Refining a nanobody against a CSD domain-containing protein

The target is a CSD domain-containing protein: MADSGTVKWYNATKRFGFITSDKGGEDLFVHTDEIKTNDRTLMEGQRVTFNITQGRKGQQASNVTVVG

The starting nanobody, numbered sequentially rather than by an antibody scheme: EVQLVESGGGLVQPGGSLRLSCAASGRLSNYDYIAWYRQAPGKGRELVAGIVLGRFKIYADSVKGRFTISRDNAKNTLYLQMNSLRPEDTAVYYCVASNDLSFLIEDEVNEENFYWGQGTLVTVSS

The predicted pose of the binder on its target:
């Protein structure tokens, strides 16, 4: 089941970003490799769907897709 | 170069609370990553909580909901509030600062660019 949220910050040179879930909670880390767009970039304010997975550095967003 | 000095460790019963402090010789706001790591007896160092780019807090799953990282830029001090302590939280806790964020995106951690404090011991035992 996918979650929805909003891109809070992203930097392609640093290769990661953070997403705020619609369900609240702490912001979720996203690695560039999990971004499923053609250019693997996100922009602040973009709406996304994603899955939440566990990583060594806490919860992360995976399979991130822009929806609008 | 920054020097980091931790304080606030001690002996506490399970379910108790402690607040760790980390004083820094240079401005912590100059670093892209400031964090608490810990090392339990016979184990490697592990992330407890961190502040990335001055705004994004990350937590190890084992402490989420119990520990809170914060900082006071005016006092140039990093804090770790530890609640609901468990025996498995027993460790030496280290304050960390770095401008190297590669550990977030790579599986192998290069800690050569991290500044480490000397640590403060937390013992959780009845």

Every structure and binding effect described here is computed, not measured.

Round 1. Problem: What follows from the binder replacements R55→K in CDR2 and N110→D and E112→D in CDR3? Solution: The set is computed to be roughly neutral, so the starting design remains the parent sequence. R55 lies near the like charge of target K8, whereas K55 has no lasting contact. Positions 110 and 112 have none before or after.

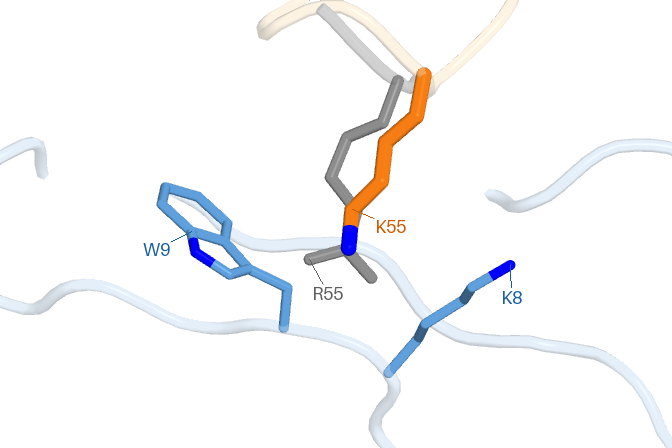
R55→K near target K8 and W9, with the old side chain gray, the new one orange and target residues blue. Throughout, dashed lines are the polar contacts of just the one model drawn; a bond that most other predictions lack is treated as absent in the text.

Round 2. Problem: How does L101→S in CDR3 fare? Solution: It is computed to be strongly unfavorable and is dropped. L101 rests against target F16, and with serine the nanobody cannot be placed reliably. A small polar side chain probably leaves that ring poorly covered.

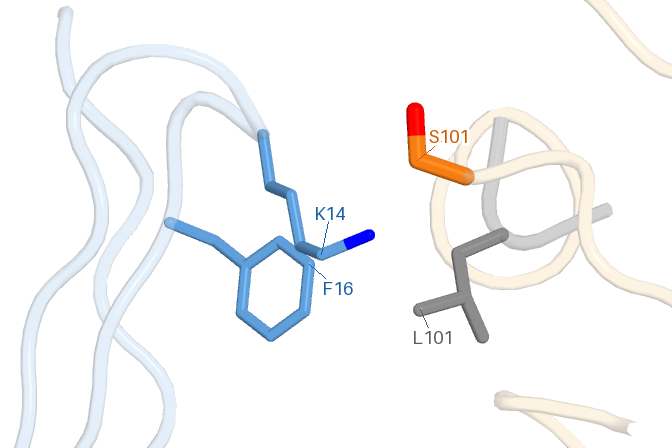
L101→S beside target K14 and F16.

Round 3. Problem: What does F56→M do in CDR2? Solution: This replacement is computed to be highly unfavorable, and the parent stays. F56 lies against target K8, W9 and F18, while the variant has no dependable binding geometry. Methionine is also hydrophobic, which suggests that the flat, rigid ring itself matters.

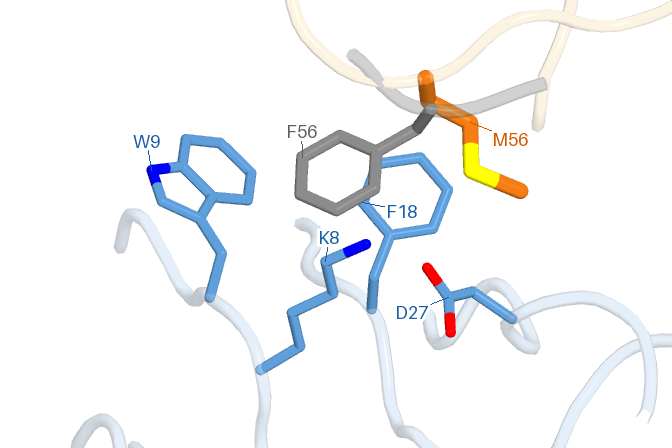
F56→M among target K8, W9, F18 and D27.

Round 4. Problem: What comes of pairing Y59→W in CDR2 with F103→R in CDR3? Solution: The pair is computed to be very unfavorable and is set aside. In the parent, Y59 touches target E26, and F103 meets target K57 through packing and a backbone hydrogen bond. The variant's placement is uncertain. Arginine may repel that lysine, but neither replacement is tested alone.

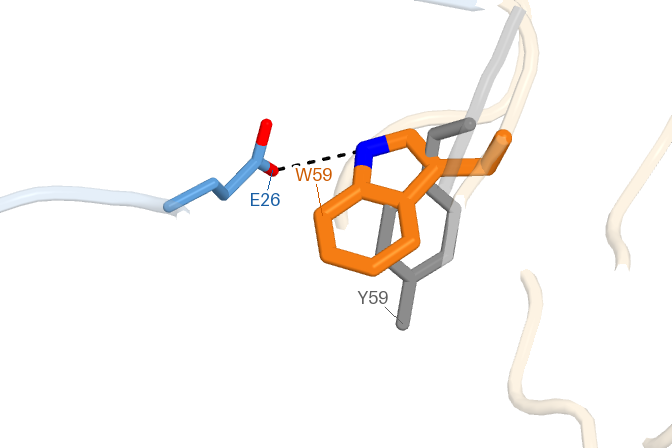
Y59→W beside target E26.

Round 5. Problem: What about Y59→R in CDR2 with L104→W in CDR3? Solution: The combination is computed to be favorable and becomes the parent sequence. R59 keeps the contact with target E26 and adds a salt bridge. L104 touches target F16 and F29, whereas the larger W104 lies against target F29 and K57 and makes a backbone hydrogen bond to the lysine. Nearby, binder E106 gains a salt bridge to target R15 and a hydrogen bond to target H31, which binder I105 no longer rests against. Binder D107 pairs with target K57. Either replacement, or both, may supply the benefit.

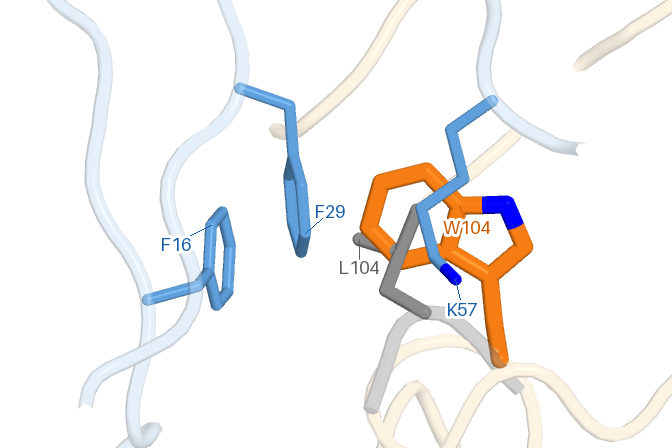
L104→W with target F16, F29 and K57.

Round 6. Problem: What is the effect of D32→E in CDR1? Solution: It is computed to be favorable and is carried forward. D32 has no stable partner, while E32 forms a salt bridge with target K14, probably because the extra methylene brings the charge within reach. Binder I105 also gains a backbone hydrogen bond to target K57, as binder D107 loses one to target R56.

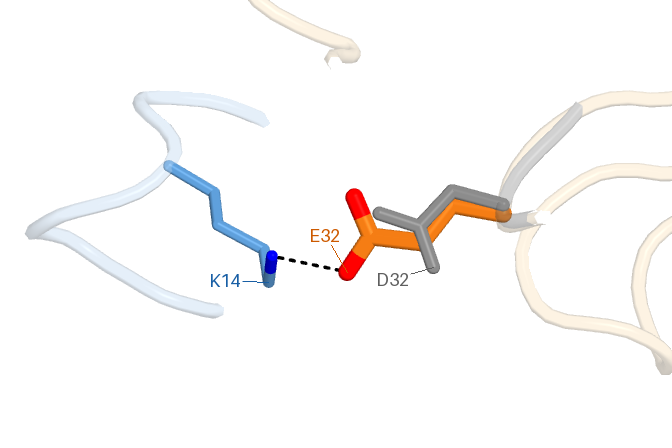
D32→E beside target K14.

Round 7. Problem: How do L53→D and F56→Y in CDR2 combine with E106→Q in CDR3? Solution: Together they are computed to be strongly unfavorable, and none is kept. No reliable complex emerges. In the parent, L53 covers target W9 and F16, F56 meets target K8, W9 and F18, and E106 pairs with target R15. Adding polarity over the aromatic rings and removing a paired charge could each be costly.

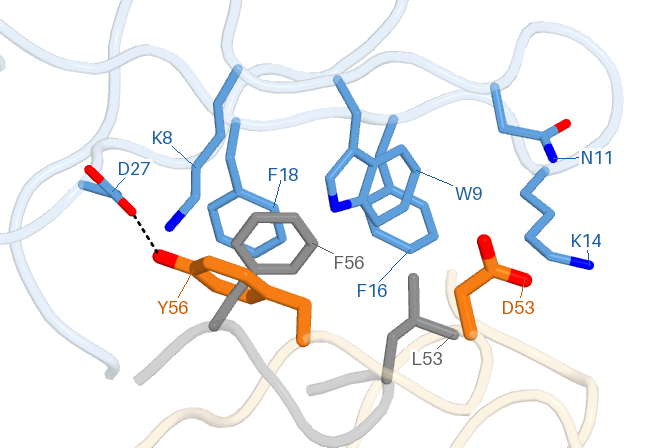
F56→Y and L53→D with target residues including K8, W9, F16 and F18.

Round 8. Problem: What happens with E32→Q in CDR1 plus W104→Q and E106→H in CDR3? Solution: The result is computed to be highly unfavorable, leaving the parent unchanged. The replacements remove the acids that pair with target K14 and R15, along with a ring that in this parent touches target F16, F29 and K57. Any of these losses may matter, and the variant's position is too uncertain to show new contacts.

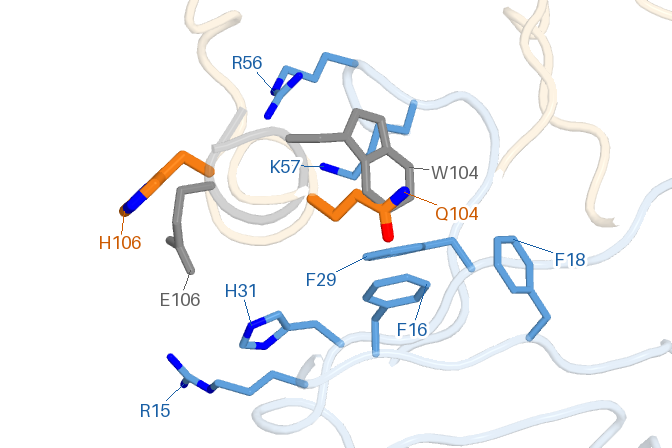
W104→Q and E106→H near target R15, F16, F29, H31 and K57.

Round 9. Problem: Where do E32→R in CDR1 and I105→D in CDR3 lead? Solution: They are computed to be very unfavorable and are discarded. R32 puts a like charge beside target K14 in place of a salt bridge. D105 trades isoleucine's contacts with target F16, F29 and K57 for a salt bridge to target R15 and a hydrogen bond to target H31. Binder E106 and D107 both lose their salt bridges, so the new polar contacts seem to displace more than they provide.

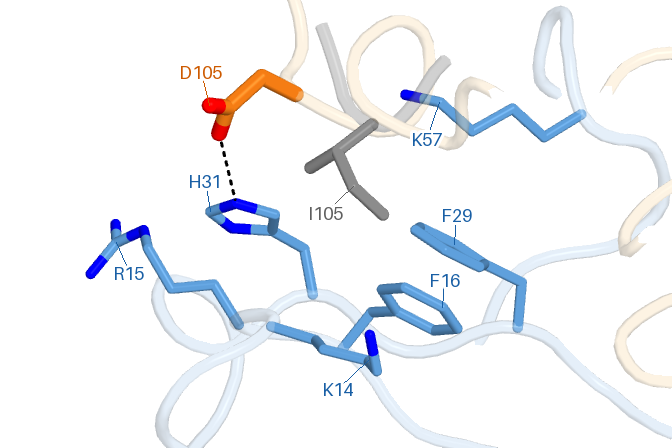
I105→D among target R15, F16, F29, H31 and K57.

Round 10. Problem: How does the design respond to L53→V in CDR2 and E106→S in CDR3? Solution: The change is computed to be unfavorable, and the parent stands. The shorter V53 still reaches target W9 but misses F16, and S106 gives up the salt bridge to target R15 without finding another partner. Both losses plausibly contribute.

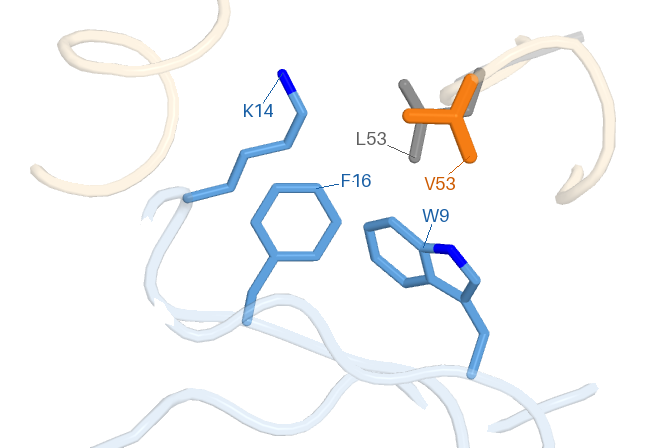
L53→V near target W9, K14 and F16.

Round 11. Problem: What does V52→L in CDR2 bring? Solution: Though conservative, it is computed to be strongly unfavorable and is not retained. V52 touches target F16 and F18, but L52 touches only F18. Binder W104 and I105 also lose target F16, and framework D61 loses target Q54. Leucine's shape apparently disturbs the fit well beyond its own position.

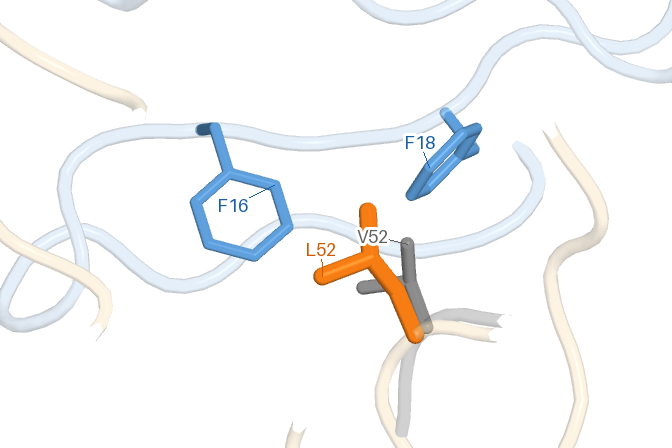
V52→L beside target F16 and F18.

Round 12. Problem: What results from K57→T in the binder's CDR2 with W104→L and E108→D in CDR3? Solution: The trio is computed to be unfavorable, so the parent is kept. Binder position 57 only grazes target E26 and D27 either way, and 108 stays unengaged. L104 retains target F16 and F29 but loses target K57, as do binder I105 and D107. That makes the missing tryptophan the likeliest cause, though it is not isolated.

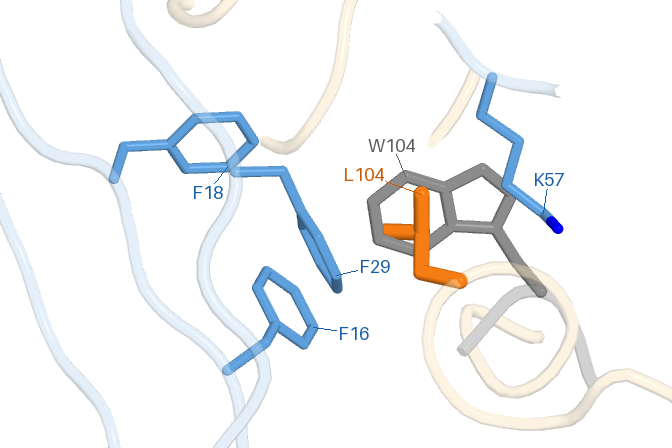
W104→L with target F16, F18, F29 and K57.

Round 13. Problem: What follows from Y33→L in CDR1 with I105→V and E112→D in CDR3? Solution: This set is computed to be favorable and gives the new parent sequence. V105 keeps target F16 and the backbone hydrogen bond to target K57, while exchanging target F29 for R15. Binder E106 now leans on target H31 and binder F56 on target D27, although W104 leaves target F16. The smaller valine may let the loop settle, but positions 33 and 112, which have no persistent target contact, could act indirectly.

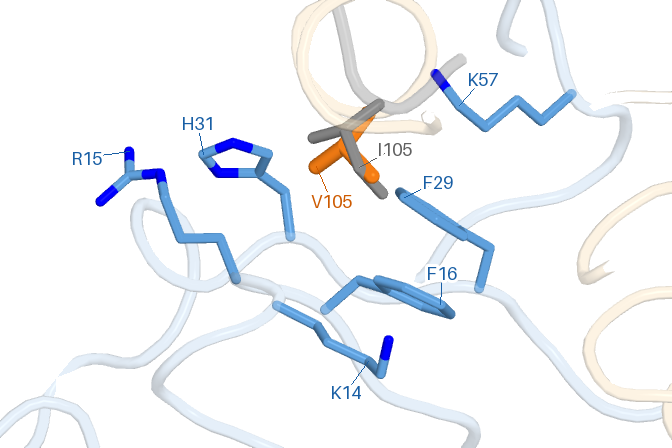
I105→V among target R15, F16, F29, H31 and K57.

Round 14. Problem: How do E32→W in CDR1 and W104→E in CDR3 fare? Solution: The pair is computed to be highly unfavorable and is dropped. It removes the acid facing target K14 and the ring lying against target F29 and K57. No trustworthy arrangement is found, so blaming either loss remains an inference.

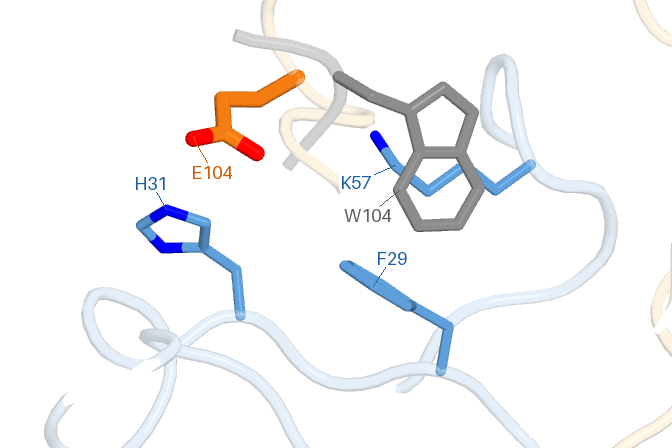
W104→E, laid onto the earlier design's pose, with target F29, H31 and K57.

Round 15. Problem: What do W104→L and E106→Y do together in CDR3? Solution: They are computed to be very unfavorable, and the parent holds. L104 touches target F16 and F29 but releases target K57, which also loses its bonds to binder V105 and D107. Y106 offers only a hydrogen bond to target R15, where glutamate makes a salt bridge and also engages target H31. New contacts from binder F103 and V105 apparently fail to compensate.

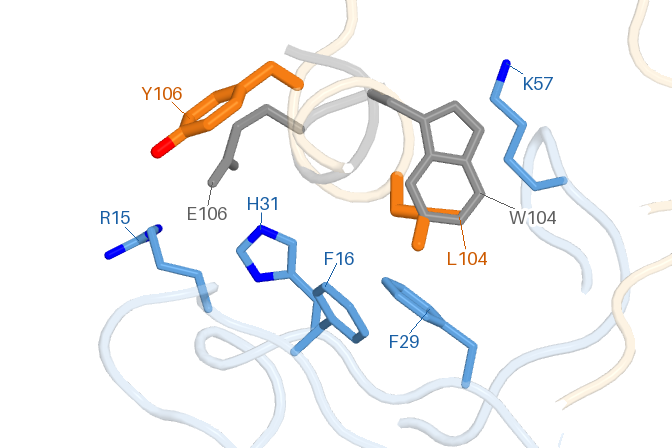
W104→L and E106→Y with target R15, F16, F29, H31 and K57.

Round 16. Problem: What comes of V52→I and R59→Y in CDR2 with E106→D in CDR3? Solution: The combination is computed to be unfavorable and is not adopted. I52 preserves the contacts with target F16 and F18. D106 keeps the salt bridge to target R15 and the hydrogen bond to target H31, but no longer nestles against that histidine. Y59 merely brushes target E26, K57 and G58, so its lost salt bridge is a plausible, unproven cause.

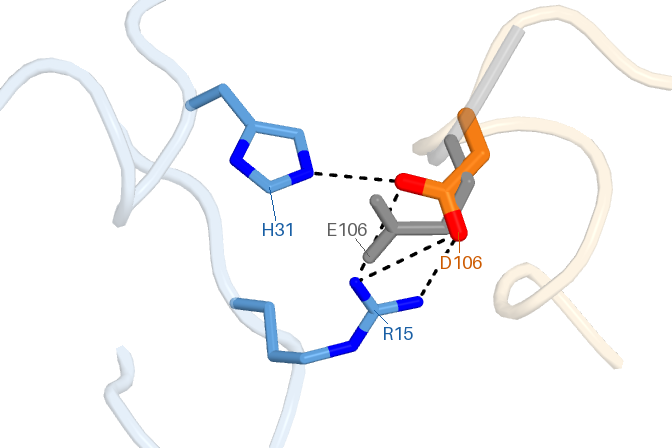
E106→D beside target R15 and H31.

The best design comes from round 13 and is computed to be far more favorable than the start. It carries D32→E, Y33→L, Y59→R, L104→W, I105→V and E112→D.

Its sequence: EVQLVESGGGLVQPGGSLRLSCAASGRLSNYELIAWYRQAPGKGRELVAGIVLGRFKIRADSVKGRFTISRDNAKNTLYLQMNSLRPEDTAVYYCVASNDLSFWVEDEVNEDNFYWGQGTLVTVSS

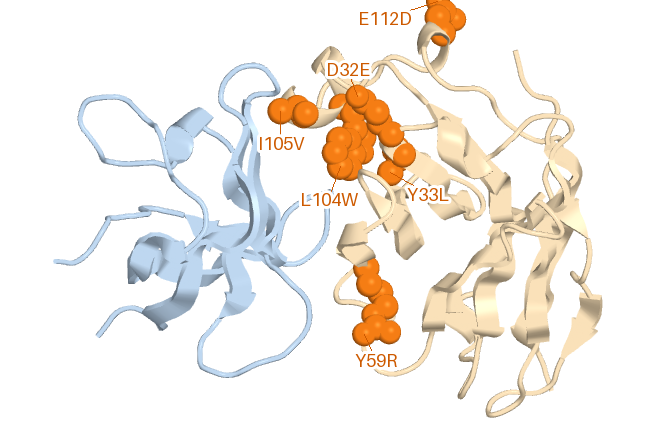
The whole final complex, with the target pale blue, the binder pale orange and side chains that differ from the start as orange spheres.

What does this target want from a binder? The predictions favor closely fitted hydrophobic cover for its aromatic W9, F16, F18 and F29. The binder supplies this through V52, L53, F56 and I58 in CDR2 and W104 and V105 in CDR3, with tryptophan also reaching target K57 where leucine does not. Leucine is strongly preferred to serine at 101, although that position is not among the final contacts.

Around this core, the predictions favor complementary charges: binder E32 with target K14, R59 with target E26, E106 with target R15, and D107 with target K57. Only E32 is supported by a replacement made alone. Framework L47, D61 and K64 add contacts, but are never varied.

The predictions argue against methionine at 56 and leucine at 52, so shape appears to count alongside hydrophobicity. With less certainty, because the replacements come in groups, they also discourage polar side chains at 53, 104 and 105 and removal of the charges at 32, 59 and 106.